# Editing a Small Helical Binder for TsaE

The target is the tRNA threonylcarbamoyladenosine biosynthesis protein TsaE from Candidatus Jorgensenbacteria bacterium.

Target sequence: MKLTTHSEKETRDAAHKLAAVIIQAKPRKHALVFGLTGELGAGKTLFIKALAKSLGVSERVSSPSFLIFRTYKINLPQFQKLHHVDAYRLKDPKDIVSLGFDTMIGDSHSIMVIEWAEKIKTLLTKNTHWIIFHHSDKPTERTIEGLPITL

Starting binder sequence: HLTREELLDRLEKDVEELAAELGYDFSPEEIQEIVAGVASLSEFYGVSLSELMDDEARLRKYIEFYVKQFA

Structure prediction before any mutation:
Amino acid sequence: MKLTTHSEKETRDAAHKLAAVIIQAKPRKHALVFGLTGELGAGKTLFIKALAKSLGVSERVSSPSFLIFRTYKINLPQFQKLHHVDAYRLKDPKDIVSLGFDTMIGDSHSIMVIEWAEKIKTLLTKNTHWIIFHHSDKPTERTIEGLPITL
Amino acid sequence: HLTREELLDRLEKDVEELAAELGYDFSPEEIQEIVAGVASLSEFYGVSLSELMDDEARLRKYIEFYVKQFA
């Protein structure tokens, strides 16, 4: 699905819609993984903040940035953890393989949202849901492609 | 039995020692960023700080990972 947004509120509304789809997701044998791509300032972090809040994260959500990994507890029937990964600063994707990243993709009780996911695309599986953020000609306008309507 | 703050203080010492072993002269602020990163990675993998501090090989891997990101 392709969506054009004209404000931060509309970007937050898109995140709320995805949260509703996630809450109704069917059981799976792996993590629910979203790979976010797009330019700086295209709305990825705002979208993730709104998504996390809609999924029940009570603490302040910010991009992991230098930390690369942030983990939040959530209390959904199928999911107990939301992992926020920011690959922007990652120098070598192989480094996270040695840390056991593949076992985290296999965790059926987690949601993983990855900013700059293209940097680790070779480590991701075909089960990854790619969401693409773009700037538009207008300064308040963005596009979001790939939002799933069912999971 | 150690508090989270006591574990983080101990982790800071381990980061300083390993950084020096690897030949890096990080500022105190950079050391704190590495400490925070290691703690975040511990949480990501579901390993408590106490468990991490008792697993020398894992601790070294986590520290080396974050040290490399500064290099």

Every structure here, and the direction of every change in binding, is a computer prediction that no measurement has confirmed.

## Helix 2, helix 4 and the far side of helix 1

Do three edits made together, A36R and L41I on the binder's helix 2 and F65M on its helix 4, damage predicted binding to the target? They do, and the predicted loss is large, so the starting design remains the best design so far. Before the edits, Ala36 only grazes the target's Leu67, Leu41 rests against Phe69 and Leu99, and Phe65 covers a broad patch: Ile68, Phe69, Leu90, Asp95, Ile96 and Leu99. The model finds no reliable placement for the variant, so its new contacts cannot be read. Losing the aromatic ring of Phe65 may matter, but three edits at once leave the blame unassigned.

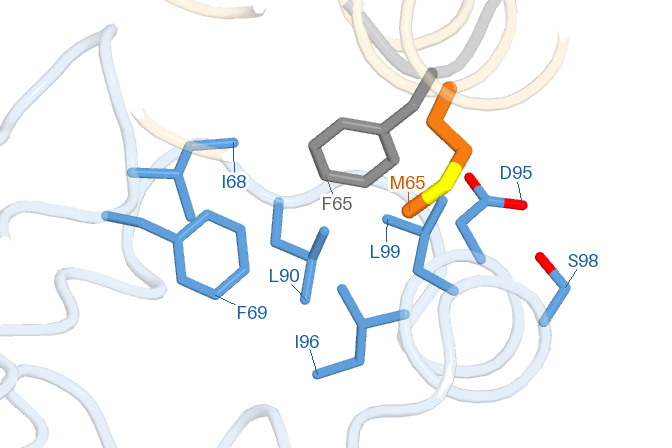
Close-up of F65M, the variant laid onto the earlier design's pose, with the old side chain gray, the new one orange, and the target's Ile68, Phe69, Leu90, Asp95, Ile96, Ser98 and Leu99 blue. Dashes in these pictures mark polar contacts in a single prediction; some don't hold up in repeat predictions, and the text doesn't count them.

Relative to the best design so far, is the A20K variant, edited on helix 1, a tighter or a looser binder? Neither; predicted affinity is about the same, and the edit is not carried forward. Ala20 has no steady contact with the target, and neither does Lys20. A long, charged side chain probably costs little here because it meets nothing on the target.

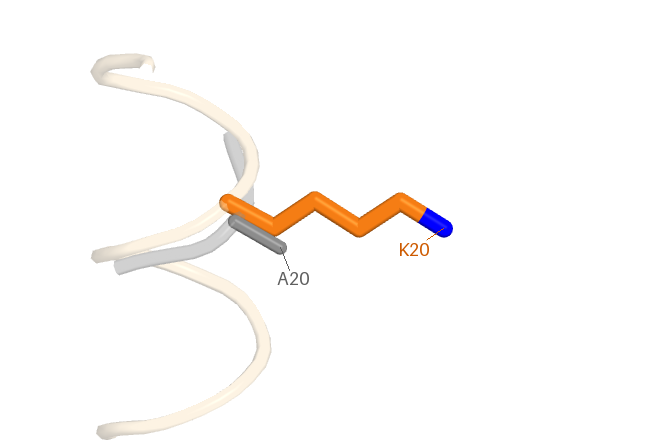
Close-up of A20K, old side chain gray and new one orange, with no target residue close enough to be drawn.

Is the binder worse than the best design so far after I34Y, F44Q and Y45F, all on helix 2? Yes, it is predicted to bind far worse, and the edits are dropped. Ile34 had only brushed the target's Phe66. Phe44 had been buried among Phe69, His83, Val85, Phe101, Met104 and Met112, while Tyr45 lay on Leu99, Gly100, Phe101 and Met104, its side chain hydrogen-bonded to the backbone of Leu99 and Phe101. None of these contacts can be traced in the variant, which has no dependable pose. A polar glutamine is a plausible misfit in Phe44's largely nonpolar surroundings, though the trio does not isolate it.

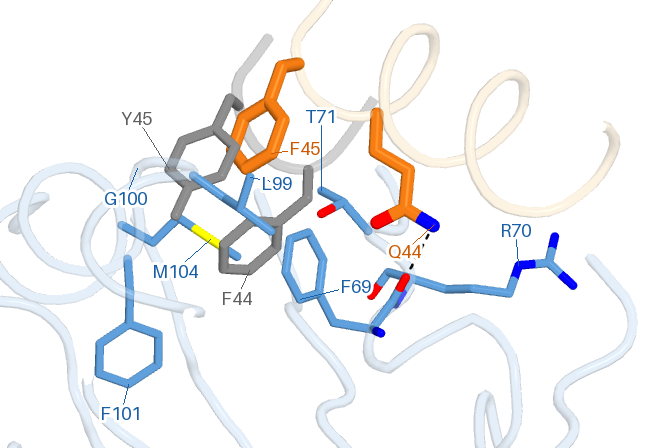
Close-up of F44Q and Y45F, old side chains gray and new ones orange, with the target's Phe69, Arg70, Thr71, Leu99, Gly100, Phe101 and Met104 in blue.

Does F65M on helix 4, now made alone, damage predicted binding? It does, and severely; the best design so far stays as it was. Phe65 touches Ile68, Phe69, Leu90, Asp95, Ile96 and Leu99 on the target, and with methionine the model no longer settles on a way to dock the binder. Methionine is also nonpolar, so the likelier loss is the flat aromatic ring. This single edit shows that F65M is enough by itself to spoil the prediction.

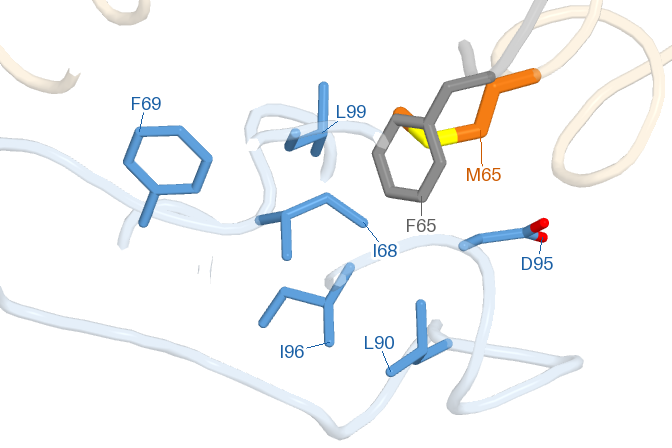
Close-up of F65M, old side chain gray and new one orange, with the target's Ile68, Phe69, Leu90, Asp95, Ile96 and Leu99 in blue.

## The charged contact on helix 4 and the leucine on helix 2

Relative to the best design so far, is the variant with E33F and E43H on helix 2 and K68R on helix 4 tighter or looser? Neither; the two are predicted to bind about equally well, and the edits are set aside. Phe33 rests on the target's Phe66, as Glu33 did. His43 now sits against Thr71, which Glu43 scarcely met. Arg68 keeps Lys68's salt bridge with Asp95 but loses the backbone hydrogen bond to Lys91, while the unedited Lys61 picks up Leu99. Arginine and lysine are both positively charged, which probably explains why the salt bridge survives.

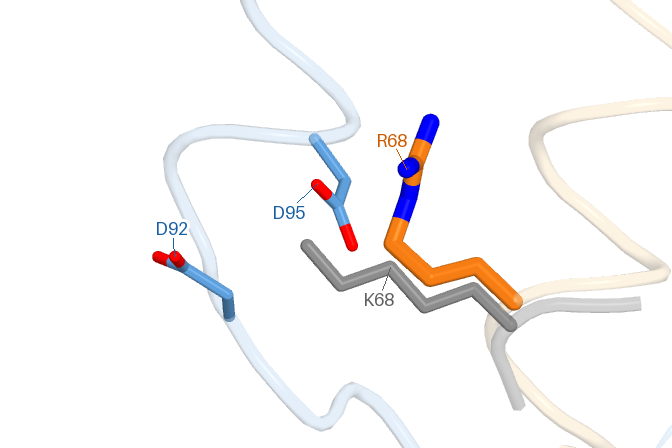
Close-up of K68R, old side chain gray and new one orange, with the target's Asp92 and Asp95 in blue.

Is the binder worse than the best design so far after L41D on helix 2? Yes, predicted binding falls sharply, and the edit is not kept. Leu41 lies against the target's Phe69 and Leu99, two nonpolar side chains; for Asp41 the model offers no trustworthy contacts at all. A negative charge is likely to be poorly placed against such an oily surface, and as the only edit it carries the whole predicted loss.

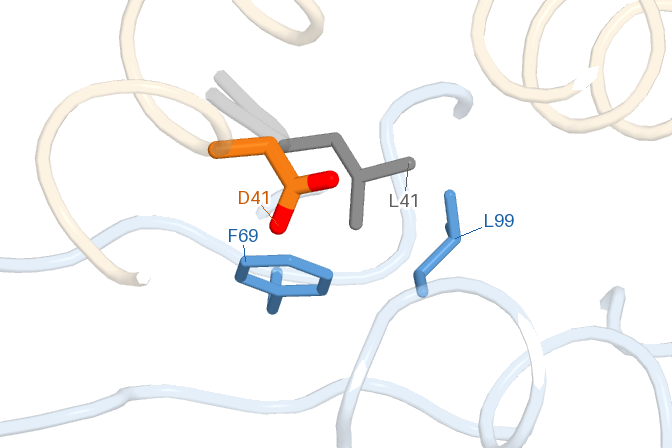
Close-up of L41D, old side chain gray and new one orange, with the target's Phe69 and Leu99 in blue.

Does F70L, near the end of helix 4, damage predicted binding? It doesn't; binding is predicted to improve, and this variant becomes the best design so far. Phe70 had rested on the target's Phe66, whereas Leu70 just grazes Arg89 and Lys91. The binder therefore gives up a contact and still comes out ahead. The gain belongs to this one edit, but the contacts do not explain it.

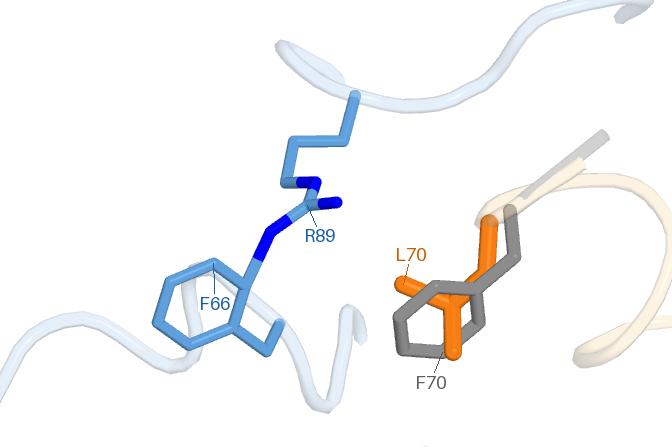
Close-up of F70L, old side chain gray and new one orange, with the target's Phe66 and Arg89 in blue.

Relative to this new best design so far, is the K68N variant, edited on helix 4, tighter or looser? Neither; its predicted affinity is about the same, and Lys68 stays. Lysine forms a salt bridge with the target's Asp95 and a backbone hydrogen bond to Lys91. Uncharged asparagine cannot form the salt bridge, but the backbone hydrogen bond remains. The salt bridge seems to add little to predicted binding here.

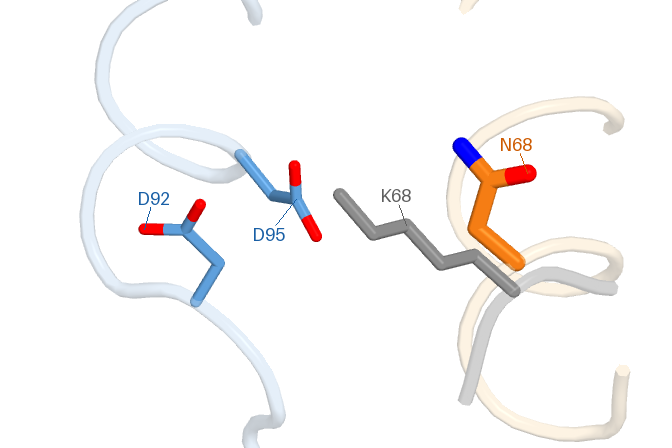
Close-up of K68N, old side chain gray and new one orange, with the target's Asp92 and Asp95 in blue.

## The tyrosines and the end of helix 4

Is the binder worse than the best design so far after T3S in the opening loop, Y45P on helix 2, and Y66E and L70V on helix 4? Yes, it is predicted to be far worse, and all four edits are dropped. Thr3 meets nothing steadily, and Leu70 only skims Arg89 and Lys91. Tyr45 covers Leu99, Gly100, Phe101 and Met104 and hydrogen-bonds through its side chain to the backbone of Leu99 and Phe101; Tyr66 lies on Leu67 and bonds to that residue's backbone in the same way. The variant's own contacts are unresolved. Proline commonly disrupts helices, which makes Y45P a reasonable suspect, but not a proven one.

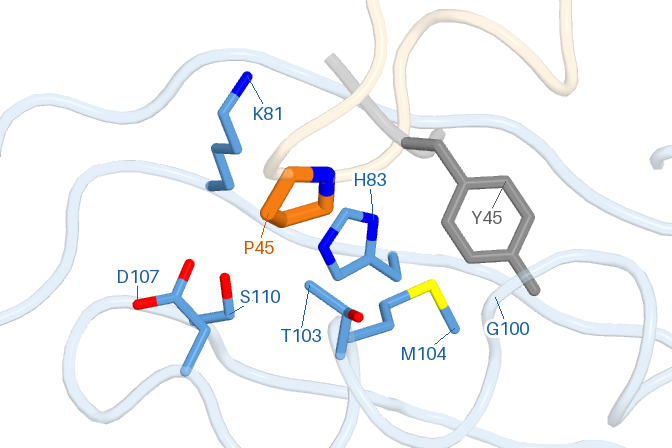
Close-up of Y45P, old side chain gray and new one orange, with the target's Lys81, His83, Gly100, Thr103, Met104, Asp107 and Ser110 in blue.

Do L41I on helix 2 and Y66F and K68R on helix 4 together damage predicted binding? They do, by a wide margin, and the best design so far is unchanged. Leu41 had held Phe69 and Leu99, Tyr66 had held Leu67 by packing and a side-chain hydrogen bond to its backbone, and Lys68 had reached Asp95 and Lys91. No confident replacement contacts emerge. Phenylalanine lacks the hydroxyl that tyrosine uses for hydrogen bonding, a possible cost, yet the trio cannot separate that from the change at position 41.

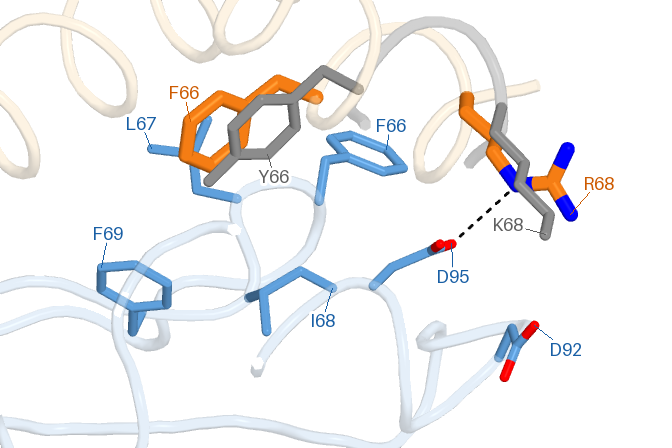
Close-up of Y66F and K68R, old side chains gray and new ones orange, with the target's Phe66, Leu67, Ile68, Phe69, Asp92 and Asp95 in blue.

Relative to the best design so far, is the variant with A36Q on helix 2, D54N on helix 3, and Y66E and L70I on helix 4 tighter or looser? Tighter, by prediction, and it takes over as the best design so far. Gln36 now rests on the target's Phe66, where Ala36 had merely grazed Leu67. Glu66 loses Tyr66's hold on Leu67, Ile70 still skims Lys91, and position 54 touches nothing steadily before or after. Elsewhere, Ser40 gains a side-chain hydrogen bond to the backbone of Phe69, while Tyr45 loses its bond to the backbone of Leu99. Glutamine's greater length may help it reach Phe66, but the gain belongs to the group.

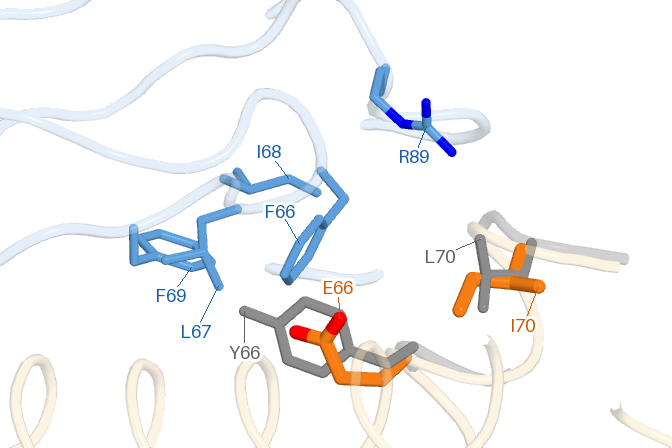
Close-up of Y66E and L70I, old side chains gray and new ones orange, with the target's Phe66, Leu67, Ile68, Phe69 and Arg89 in blue.

## The aromatic side chains of helices 2 and 4

Is the binder worse than the best design so far after E33I and F44M on helix 2 and F65W on helix 4? Yes, much worse by prediction, so none of the three is kept. Glu33 had touched Phe66, Phe44 had filled the space between Phe69, His83, Val85, Phe101, Met104 and Met112, and Phe65 had covered the patch from Ile68 to Leu99. The variant has no reliable pose to compare. Tryptophan is aromatic but larger than phenylalanine, so size may count at position 65 as well; the shared result leaves this open.

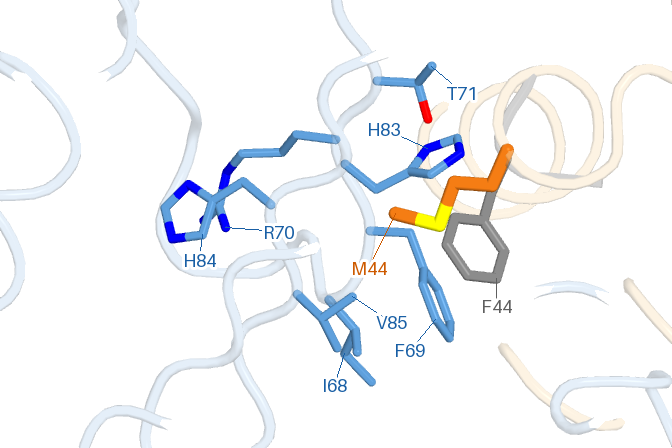
Close-up of F44M, the variant laid onto the earlier design's pose, old side chain gray and new one orange, with the target's Ile68, Phe69, Arg70, Thr71, His83, His84 and Val85 in blue.

Do F44Y and Y45I on helix 2, with Y62M on helix 4, damage predicted binding? They do; the predicted drop is large, and the best design so far stands. Phe44 sits in the same nonpolar cluster as before, Tyr45 lies on Leu99, Gly100, Phe101 and Met104, and Tyr62 also leans on Leu99. What replaces these contacts is unclear. Tyrosine adds a polar hydroxyl to Phe44's ring, which may suit that cluster poorly, but any of the three edits could be responsible.

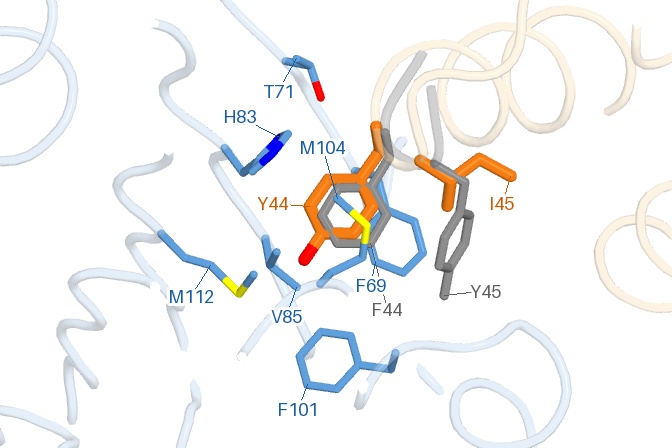
Close-up of F44Y and Y45I, the variant laid onto the earlier design's pose, old side chains gray and new ones orange, with the target's Phe69, Thr71, His83, Val85, Phe101, Met104 and Met112 in blue.

Relative to the best design so far, is the variant with E33P and F44L on helix 2 and K68R and Q69E on helix 4 tighter or looser? Looser, and by a large predicted margin; the edits are discarded. Glu33 had met Phe66, Phe44 its cluster, and Lys68 both Asp95 and Lys91. Gln69 had rested on Ile68, its side chain hydrogen-bonded to the backbone of Lys91. No dependable contacts replace them. Leucine is nonpolar but lacks phenylalanine's ring, one possible reason among several, including a proline placed in a helix.

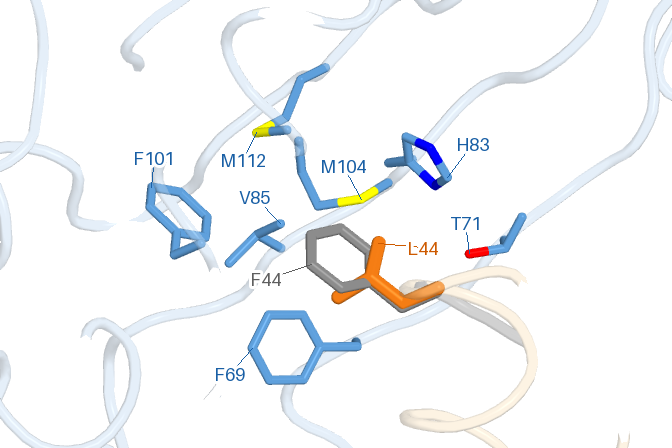
Close-up of F44L, the variant laid onto the earlier design's pose, old side chain gray and new one orange, with the target's Phe69, Thr71, His83, Val85, Phe101, Met104 and Met112 in blue.

## Helix edges, the tail and the Leu99 patch

Is the binder worse than the best design so far after Q36A on helix 2 and E66D and I70V on helix 4? Yes, far worse by prediction, and the edits go no further. Gln36 had rested on Phe66, Glu66 had no steady contact, and Ile70 only skimmed Lys91. Such modest contacts do not explain so large a drop, especially as alanine at 36 served in earlier designs.

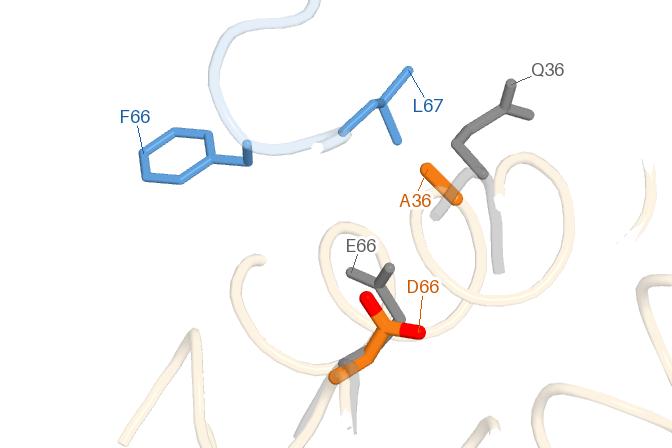
Close-up of Q36A and E66D, old side chains gray and new ones orange, with the target's Phe66 and Leu67 in blue.

Does A71E, at the binder's last residue, damage predicted binding? It does, heavily, and Ala71 is retained. Its backbone hydrogen-bonds to the target's Lys91, a contact that cannot be confirmed in the variant. Opposite charges on glutamate and lysine might have been expected to help, so the larger side chain is the likelier problem.

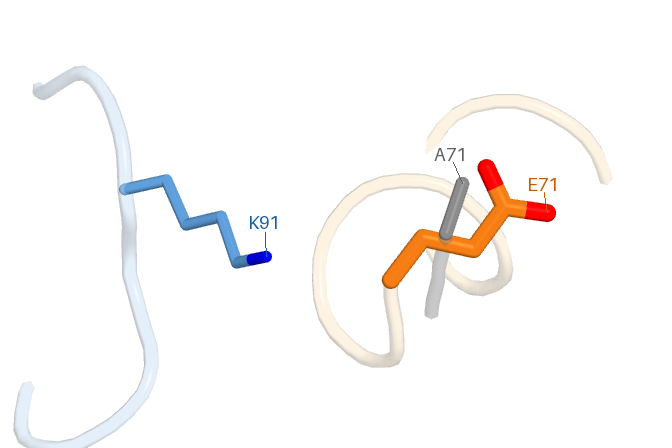
Close-up of A71E, old side chain gray and new one orange, with the target's Lys91 in blue.

Relative to the best design so far, is the variant with E33D and E43A on helix 2, F65L on helix 4 and A71I at the tail tighter or looser? Looser, again by a large predicted margin, so nothing is carried forward. Glu33 had met Phe66, Glu43 had barely reached Thr71, Phe65 had covered its broad patch, and Ala71 had bonded to Lys91 through its backbone. The new arrangement is unresolved. Leucine takes away Phe65's ring, a likely contributor, though not an isolated one.

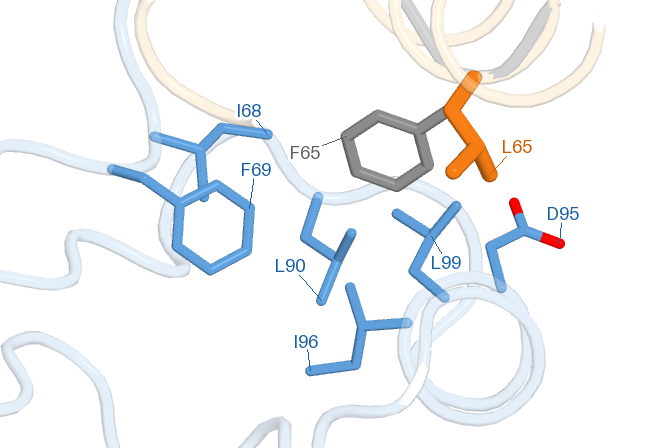
Close-up of F65L, the variant laid onto the earlier design's pose, old side chain gray and new one orange, with the target's Ile68, Phe69, Leu90, Asp95, Ile96 and Leu99 in blue.

Is the binder worse than the best design so far after E43D and Y45L on helix 2 and E64K on helix 4? No, it is predicted to bind better, and it becomes the best design so far. Leu45 keeps Tyr45's contacts with Leu99, Gly100 and Met104 but gives up Phe101. Asp43 still barely meets Thr71, position 64 remains clear of the target, and Lys61 now lies against Leu99. Leucine's nonpolar side chain plausibly suits Leu99 and Met104, but the improvement is shared by three edits.

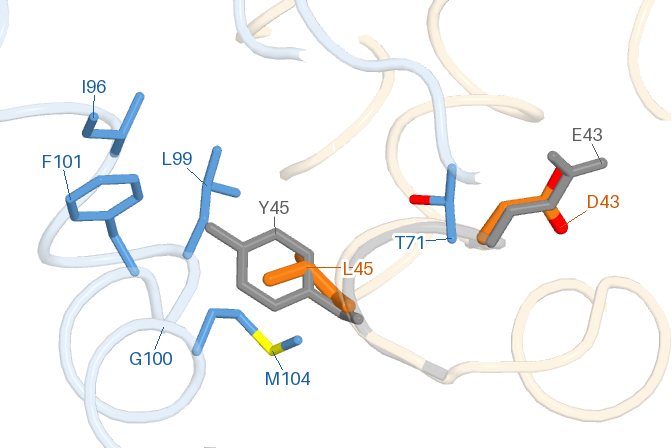
Close-up of Y45L and E43D, old side chains gray and new ones orange, with the target's Thr71, Ile96, Leu99, Gly100, Phe101 and Met104 in blue.

## The finished interface

That last variant is the overall best, predicted to bind far better than the starting design.

Final binder sequence: HLTREELLDRLEKDVEELAAELGYDFSPEEIQEIVQGVASLSDFLGVSLSELMNDEARLRKYIKFEVKQIA

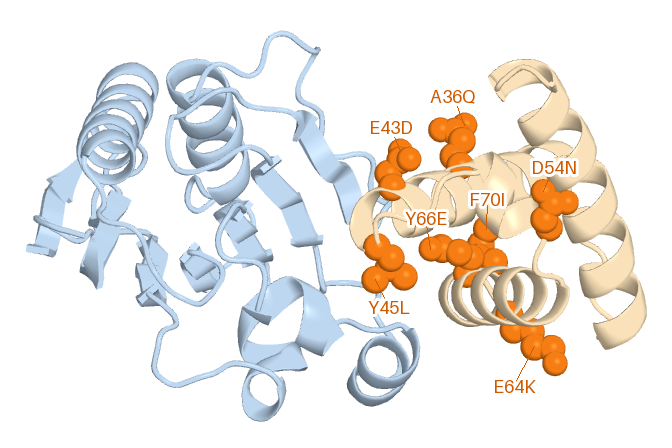
The whole final complex, target pale blue and binder pale orange, with the side chains that differ from the start shown as orange spheres.

The predictions favor a binder that covers this target's nonpolar surface with two helices. Position 65 wants phenylalanine: methionine fails alone, and tryptophan and leucine fail in company. Position 44 also appears to want phenylalanine, since every group that replaces it does badly, though no edit there was tried alone. Position 41 needs a nonpolar side chain, with leucine the safe choice; aspartate fails alone, and isoleucine appears only in failing groups. At position 45, leucine works in its group, while phenylalanine, proline and isoleucine sit in groups that fail.

Around this core, the predictions ask for less. Position 68 tolerates asparagine, so its salt bridge looks optional. Position 70 does better with leucine than with phenylalanine, and isoleucine also serves within a successful group, as do glutamine at 36 and glutamate at 66. The tail is best left as alanine, because glutamate there is harmful alone. Above all, avoid putting charge against Phe69 and Leu99, trading away Phe65's ring, or enlarging the last residue; proline within helix 2 is a further risk, though never tested alone.